A helical minibinder against a TY-Chap central domain

An aspartate sits on a helix of the TY-Chap central domain-containing protein from Propionibacteriales, its carboxylate beside a stretch of isoleucine, glycine and methionine. The 65-residue starting minibinder lays its first and third helices across this surface. All structures and binding effects here are computed, and none has been tested by experiment.

Target: MNKQAEWLTAYVEKCMKEGWGGSMEAPNCFGDIVSFRSGTTECTVRAEDDWPMMVRVMATAVQDARLSLKLLREINEINSSSRVANVWWNDGSVVVECSLFAEAVDGSSLSSACWHVSQVANDIGIGFAAMYDGSTPYAPYTSDSEEAA

Starting binder: MKRSFDRNSADYRRYRILMNLLELIRRRGAASDEEIAELEKKIDNFTPDSYFDILILSQKYLERA

Backbone model:
Amino acid sequence: MNKQAEWLTAYVEKCMKEGWGGSMEAPNCFGDIVSFRSGTTECTVRAEDDWPMMVRVMATAVQDARLSLKLLREINEINSSSRVANVWWNDGSVVVECSLFAEAVDGSSLSSACWHVSQVANDIGIGFAAMYDGSTPYAPYTSDSEEAA
Amino acid sequence: MKRSFDRNSADYRRYRILMNLLELIRRRGAASDEEIAELEKKIDNFTPDSYFDILILSQKYLERA
Repeated sequence: MNKQAEWLTAYVEKCMKEGWGGSMEAPNCFGDIVSFRSGTTECTVRAEDDWPMMVRVMATAVQDARLSLKLLREINEINSSSRVANVWWNDGSVVVECSLFAEAVDGSSLSSACWHVSQVANDIGIGFAAMYDGSTPYAPYTSDSEEAA
Repeated sequence: MKRSFDRNSADYRRYRILMNLLELIRRRGAASDEEIAELEKKIDNFTPDSYFDILILSQKYLERA
């Protein structure tokens, strides 16, 4: 990873940690990836060592989803009306993504991207899992007292 | 509940998902006619708070079938 990518990774980590402010559910930071759970989804933020330099916010909504024309049509429907986040299927995963140019990243833009990506992923996860024979990364809340992120 | 949705709204996306689940429940015979009618009422009147409750309920119907 070149020096610009290392700097961007450190900056992303800083923005993510400051957004949590030491709250009970801090994001996990491992190498160049920051991850956190949102509802039933697993979310990641990563600075990419590529040109143009980007920060990718991704949420896995469904795992092991069966590919079908119906699934692709629903994905297309979401994408045709989405302003911020895109959805795609690859190798069983239904993923929601928003990429930011490195120059656009700050606490506000990153927080907004995380919010929108996770919102879409949580909206579709349980339903798409049921419709396309997949599963969500995390089970829905039960009657226990699990804290929200 | 009003049927009209903003073409780019989260409410429209959520409504489509709930209606697709309802159709799946019907096709699999996963709920009685009475349960389906009640689910339709919940879908018609869903709110941000109730959306996830309706998702969980739909999942439970499909799992028991």

The aspartate is the target's Asp123, paired with binder Arg13 and Arg14. Each design is compared with the working design, the best so far, initially the starting binder.

With Arg16→His, Ile17→Phe and Leu55→Ile, computed binding goes down sharply, and the complex cannot be modeled reliably. Arg16 forms a salt bridge with target Glu74, which a shorter, mostly neutral histidine would struggle to keep. Ile17 and Leu55 rest on target Ile124 and Ile126, where the new shapes may fit poorly.

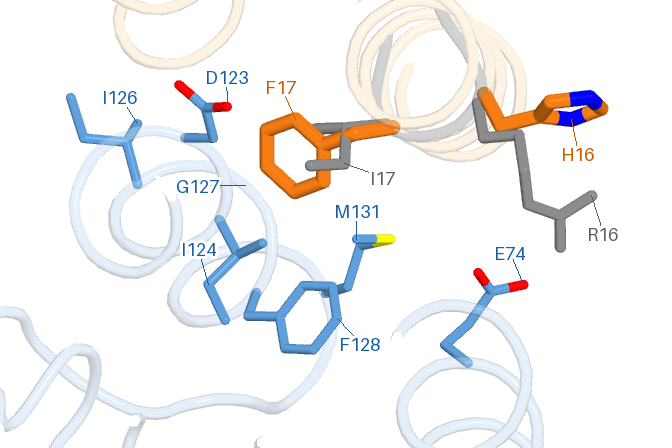
Ile17→Phe and Arg16→His, overlaid on the earlier pose near Glu74 and Ile124, with old side chains gray, new ones orange and target residues blue. Only one of the repeated predictions is pictured each time, with dashes for its possible hydrogen bonds; a bond that most other predictions lack is treated as absent in the text.

Leu24→Ser with Tyr51→Lys is expected to hurt badly, leaving the binder's position uncertain. Leu24 covers target Met131, while Tyr51 lies against Asp123 and hydrogen-bonds to its backbone. Serine offers little hydrophobic surface, and lysine, despite a suitable charge, lacks the ring and hydroxyl.

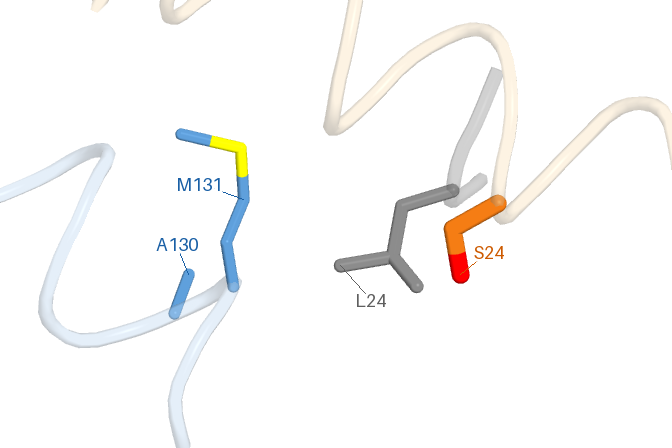
Leu24→Ser, overlaid on the earlier pose near Ala130 and Met131.

Arg14→His and Asn20→Ile send computed binding far down, with no dependable model. Both remove polar partners of target carboxylates: Arg14 pairs with Asp123, and Asn20 donates a hydrogen bond to Glu74, which an isoleucine side chain cannot do.

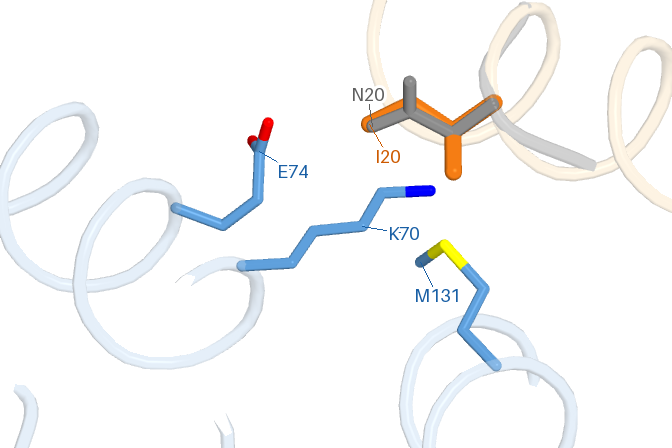
Asn20→Ile, overlaid on the earlier pose near Lys70, Glu74 and Met131.

Combining Arg16→Tyr and Gln59→Glu is expected to hurt greatly, and the docking becomes unclear. Tyrosine gives up the salt bridge to target Glu74. Gln59 only grazes target Ile126 and Pro140, but glutamate there adds negative charge near an already acidic surface.

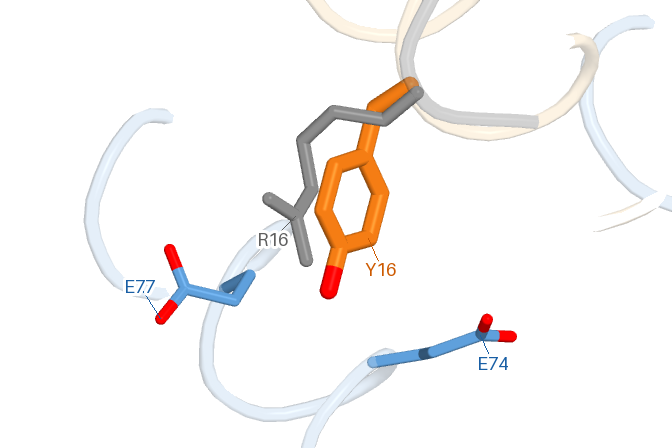
Arg16→Tyr beside Glu74 and Glu77.

For Asn8→Leu, Phe52→Leu and Leu55→Lys, computed binding drops steeply, without a trustworthy pose. The original residues touch target Ser81, Asn122 and Ile126, respectively. Placing a charge against the hydrophobic Ile126 is a plausible cost, though it is not tested alone.

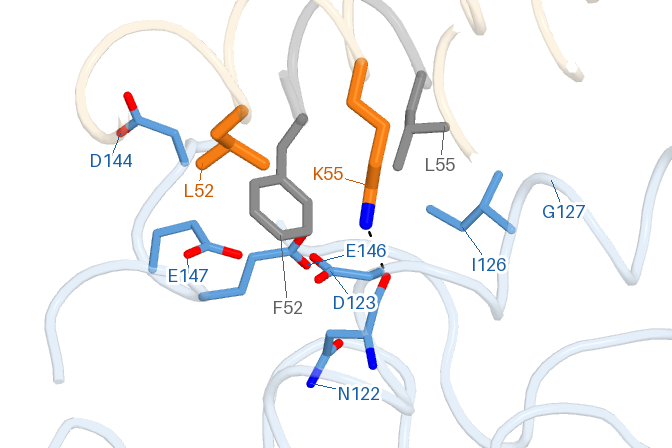
Leu55→Lys and Phe52→Leu near Asn122, Asp123 and Ile126.

Tyr51→Val plus Leu55→Ile is expected to hurt severely, and no arrangement is convincing. Valine cannot make the tyrosine's hydrogen bond to the target's Asp123 backbone. Both replacements also branch at the beta carbon, which may suit the binder's third helix poorly.

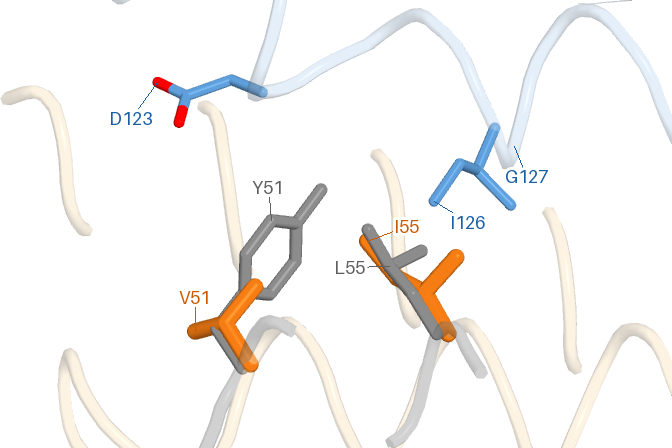
Leu55→Ile and Tyr51→Val near Asp123, Ile126 and Gly127.

Asn20→Arg, Arg28→Leu and Leu55→Phe bring computed binding far down and leave the pose unresolved. Leucine forfeits Arg28's salt bridge to target Asp133, while the other substitutions put larger side chains against target Glu74 and Ile126, possibly crowding the interface.

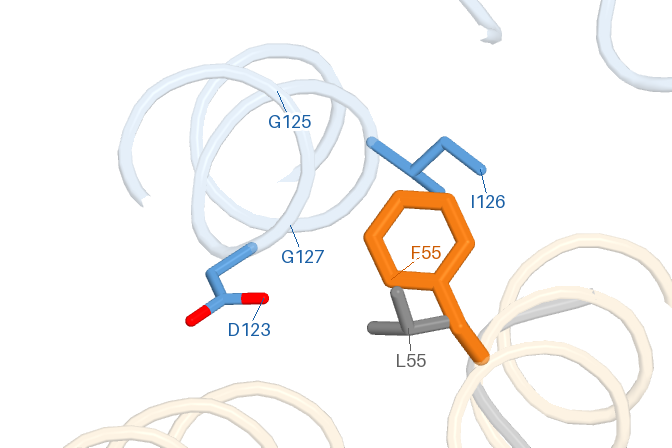
Leu55→Phe, overlaid on the earlier pose near Ile126 and Gly127.

With Asn20→Gln and Glu23→Asp, computed binding goes up, and this becomes the working design. Glutamine keeps the hydrogen bond to target Glu74 and the contact with Met131, and its extra methylene may allow more comfortable geometry. Position 23 has no lasting target contact before or after, so the contacts do not settle which substitution matters.

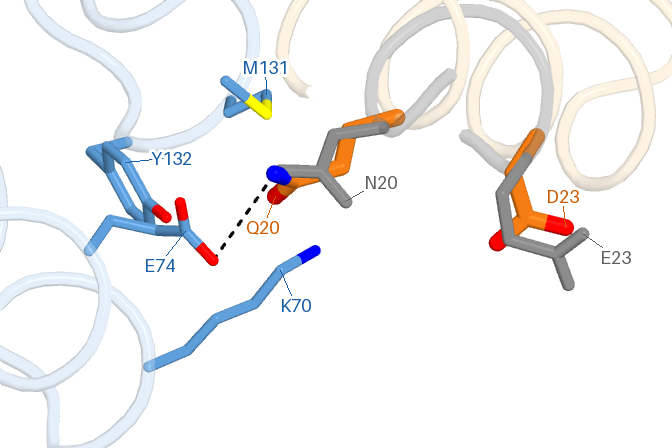
Asn20→Gln and Glu23→Asp near Lys70, Glu74 and Met131.

Asn8→Gly with Phe52→Met is expected to help, and both are carried forward. The contacts do not explain the gain: Gly8 only brushes target Ser81, and Met52 sits loosely by Asn122 and Ile126. Glycine might ease the turn into the binder's first helix. In the new working design, binder Arg7 pairs with target Glu77 and hydrogen-bonds to Ser80, and Ile17 touches both Ile124 and Phe128.

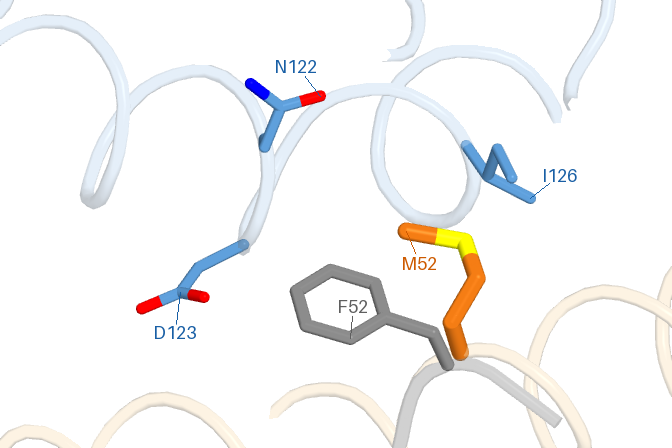
Phe52→Met near Asn122, Asp123 and Ile126.

Arg7→Lys and Ile17→Thr take computed binding down a long way. Lys7 holds neither of the arginine's partners, and the smaller, polar Thr17 leaves target Ile124 and Phe128, merely skimming Gly127. Binder Gln20 also loses its bond to Glu74, a loss that Arg16's new salt bridge to Glu77 apparently cannot offset.

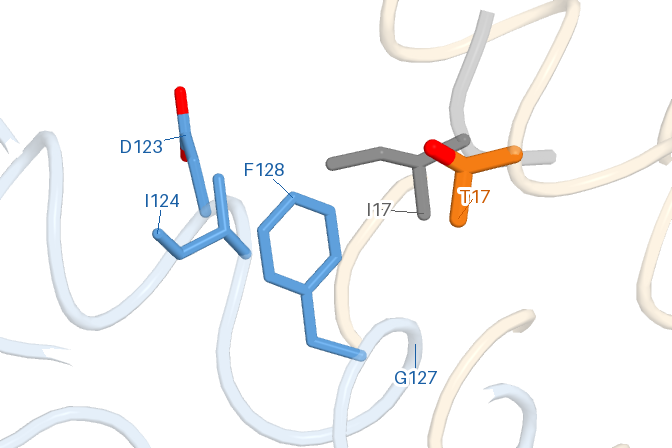
Ile17→Thr near Ile124, Gly127 and Phe128.

Lys2→Arg, Arg7→Lys and Arg27→Glu leave computed binding about level, so the working design stands. Position 2 stays clear of the target, Lys7 again gives up the bonds to target Glu77 and Ser80, and Glu27 removes a like-charge approach to target Lys70. These effects may cancel or simply be small. Since Lys7 is tolerated here, Thr17 is the likelier cause of the preceding drop.

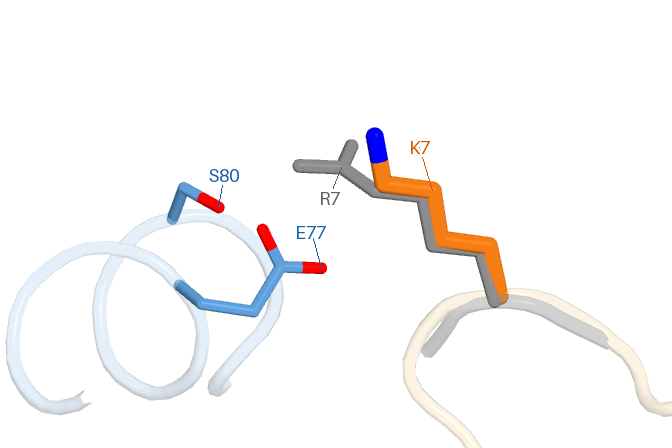
Arg7→Lys beside Glu77 and Ser80.

Ile17→Ala together with Leu62→Tyr is expected to hurt heavily, with no credible complex. Alanine probably leaves a gap over target Ile124 and Phe128, while tyrosine adds bulk where Leu62 just reaches target Ala130.

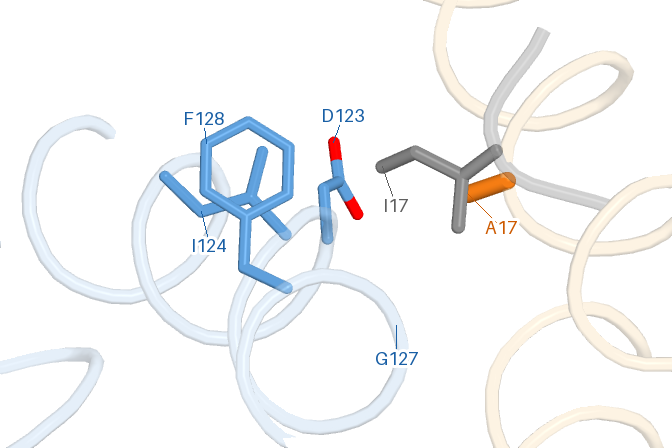
Ile17→Ala near Ile124, Gly127 and Phe128.

Under Leu55→Phe and Leu62→Phe, computed binding plunges and the binder cannot be placed with assurance. Rigid rings replace the leucines facing target Ile126 and Ala130. There may be too little room for them between the helices.

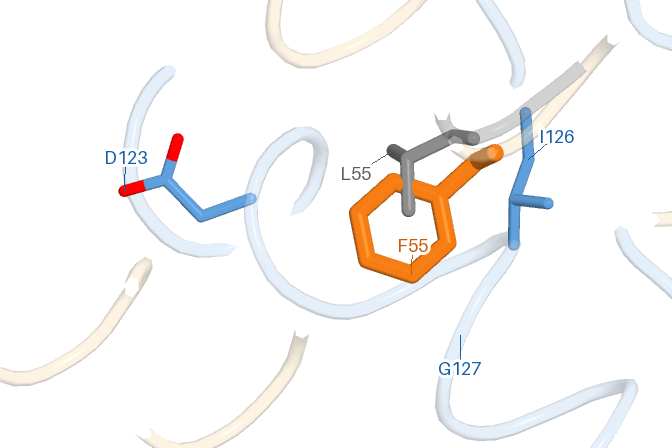
Leu55→Phe near Asp123, Ile126 and Gly127.

Tyr12→Asn with Leu24→Tyr is expected to hurt considerably. Asn12 loses a faint contact with target Glu77, while Tyr24 still lies on Met131. Binder Leu21 and Met52 settle against Met131 and Ile126, but Arg7 loses its salt bridge and Ile17 leaves Phe128. The larger ring may be shifting the first helix.

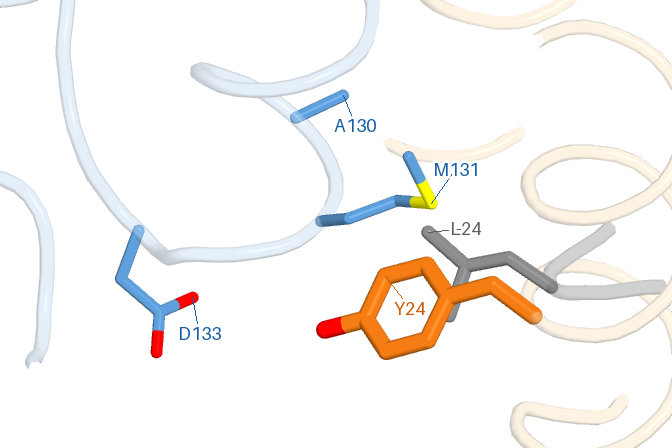
Leu24→Tyr near Ala130, Met131 and Asp133.

Computed binding with Ile17→Leu and Arg28→Ala goes down sharply, and the pose is again in doubt. In the working design Arg28 only skirts target Ala130 and Asp133, which points suspicion toward position 17. Leucine is as hydrophobic as isoleucine, but its different branching may fit target Ile124 and Phe128 less well.

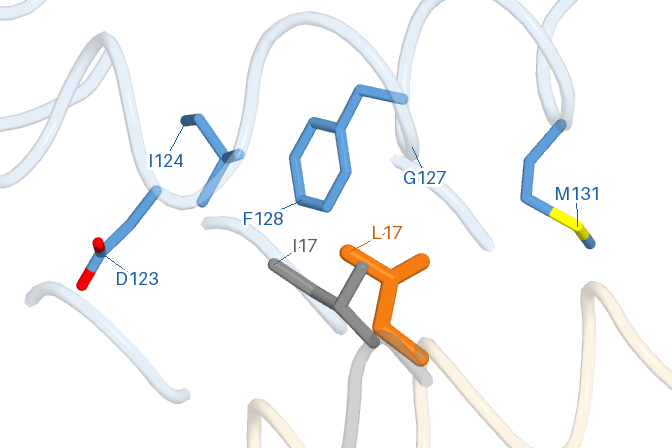
Ile17→Leu near Ile124, Phe128 and Met131.

Gly8→His, Gln20→Arg and Tyr61→Leu are expected to hurt. His8 gains a hydrogen bond to the backbone of target Ser81, Arg20 makes a salt bridge with Glu74, and position 61 stays off the interface. Yet binder Ile17 loses target Phe128, suggesting that added polar contacts may not repay poorer hydrophobic packing.

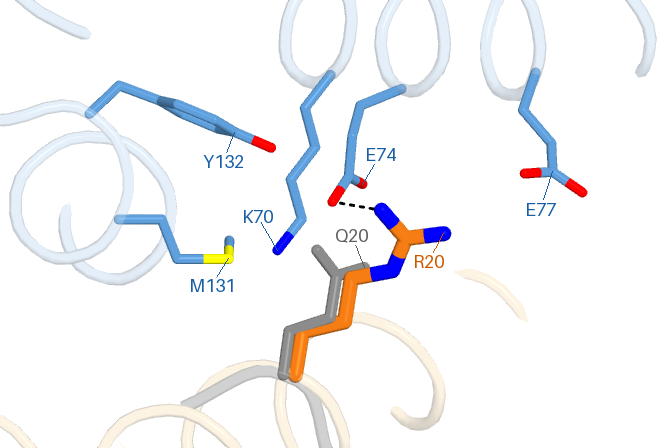
Gln20→Arg near Lys70, Glu74 and Met131.

With Gly8→Leu, Gln20→Ser and Leu21→Met, computed binding goes down. Leu8 rests against target Ser81, and Met21 extends the contact with Gly127 to Ala130. Ser20 keeps Met131 but drops the hydrogen bond to Glu74, probably for lack of reach. The salt bridge to target Glu77 also passes from binder Arg7 to Arg16.

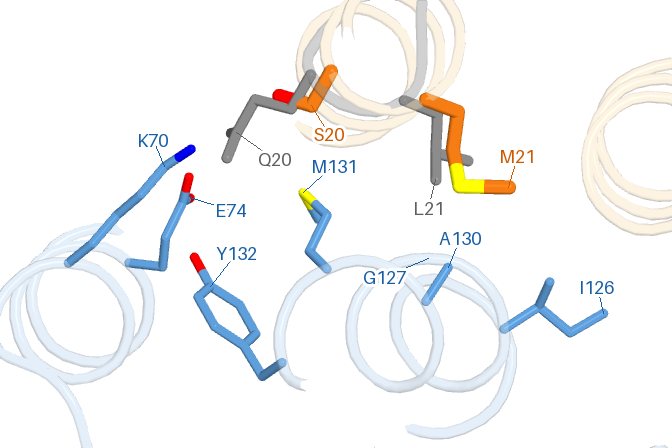
Gln20→Ser and Leu21→Met near Glu74, Gly127, Ala130 and Met131.

Asp6→Pro, Ala10→Pro and Leu39→Phe raise computed binding, and all are kept. Only Pro10 reaches the target, lightly, at Gln119 and Asp123, so direct contacts explain little. The prolines may stiffen the binder's loop and the start of its first helix, and Phe39 may alter packing within the binder.

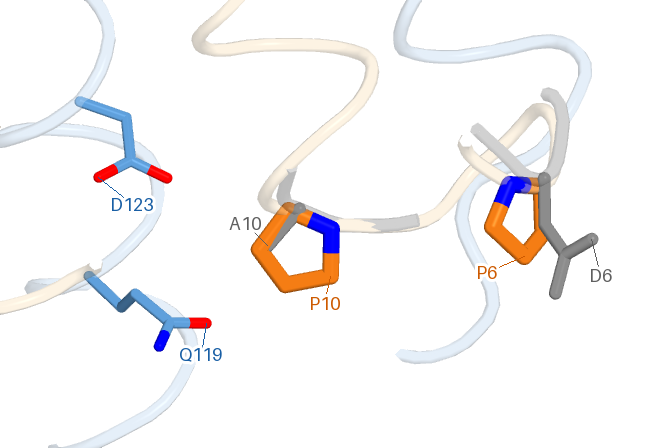
Ala10→Pro and Asp6→Pro, with target Gln119 and Asp123.

This design is the best overall, with a confidently modeled interface and far better predicted binding than the start. It carries Asp6→Pro, Asn8→Gly, Ala10→Pro, Asn20→Gln, Glu23→Asp, Leu39→Phe and Phe52→Met.

Final binder: MKRSFPRGSPDYRRYRILMQLLDLIRRRGAASDEEIAEFEKKIDNFTPDSYMDILILSQKYLERA

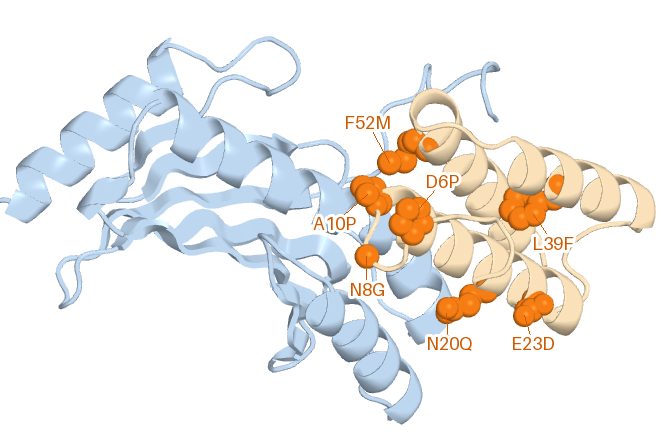
The final complex, with the target pale blue, the binder pale orange and side chains that differ from the start as orange spheres.

For this target, the predictions favor a closely fitted aliphatic center: binder Ile17 on target Ile124 and Phe128, Leu21 over Gly127, Leu24 on Ala130 and Met131, and Leu55 on Ile126. Around it they favor arginines at binder positions 13 and 14 for Asp123, 16 for Glu74 and 28 for Asp133. Position 51 suits a tyrosine that bonds to the Asp123 backbone, and position 20 an amide that reaches Glu74, with glutamine in the best designs. Binder Arg7 adds bonds to Glu77 and Ser80 but appears replaceable.

Because substitutions always come in groups, individual preferences remain inferences. Still, the predictions argue against aromatic, polar or differently branched replacements at binder positions 17, 24 and 55, and against giving up the partners of target Glu74 and Asp123. They favor preserving the center while making modest changes at its edge and in the binder's supporting structure.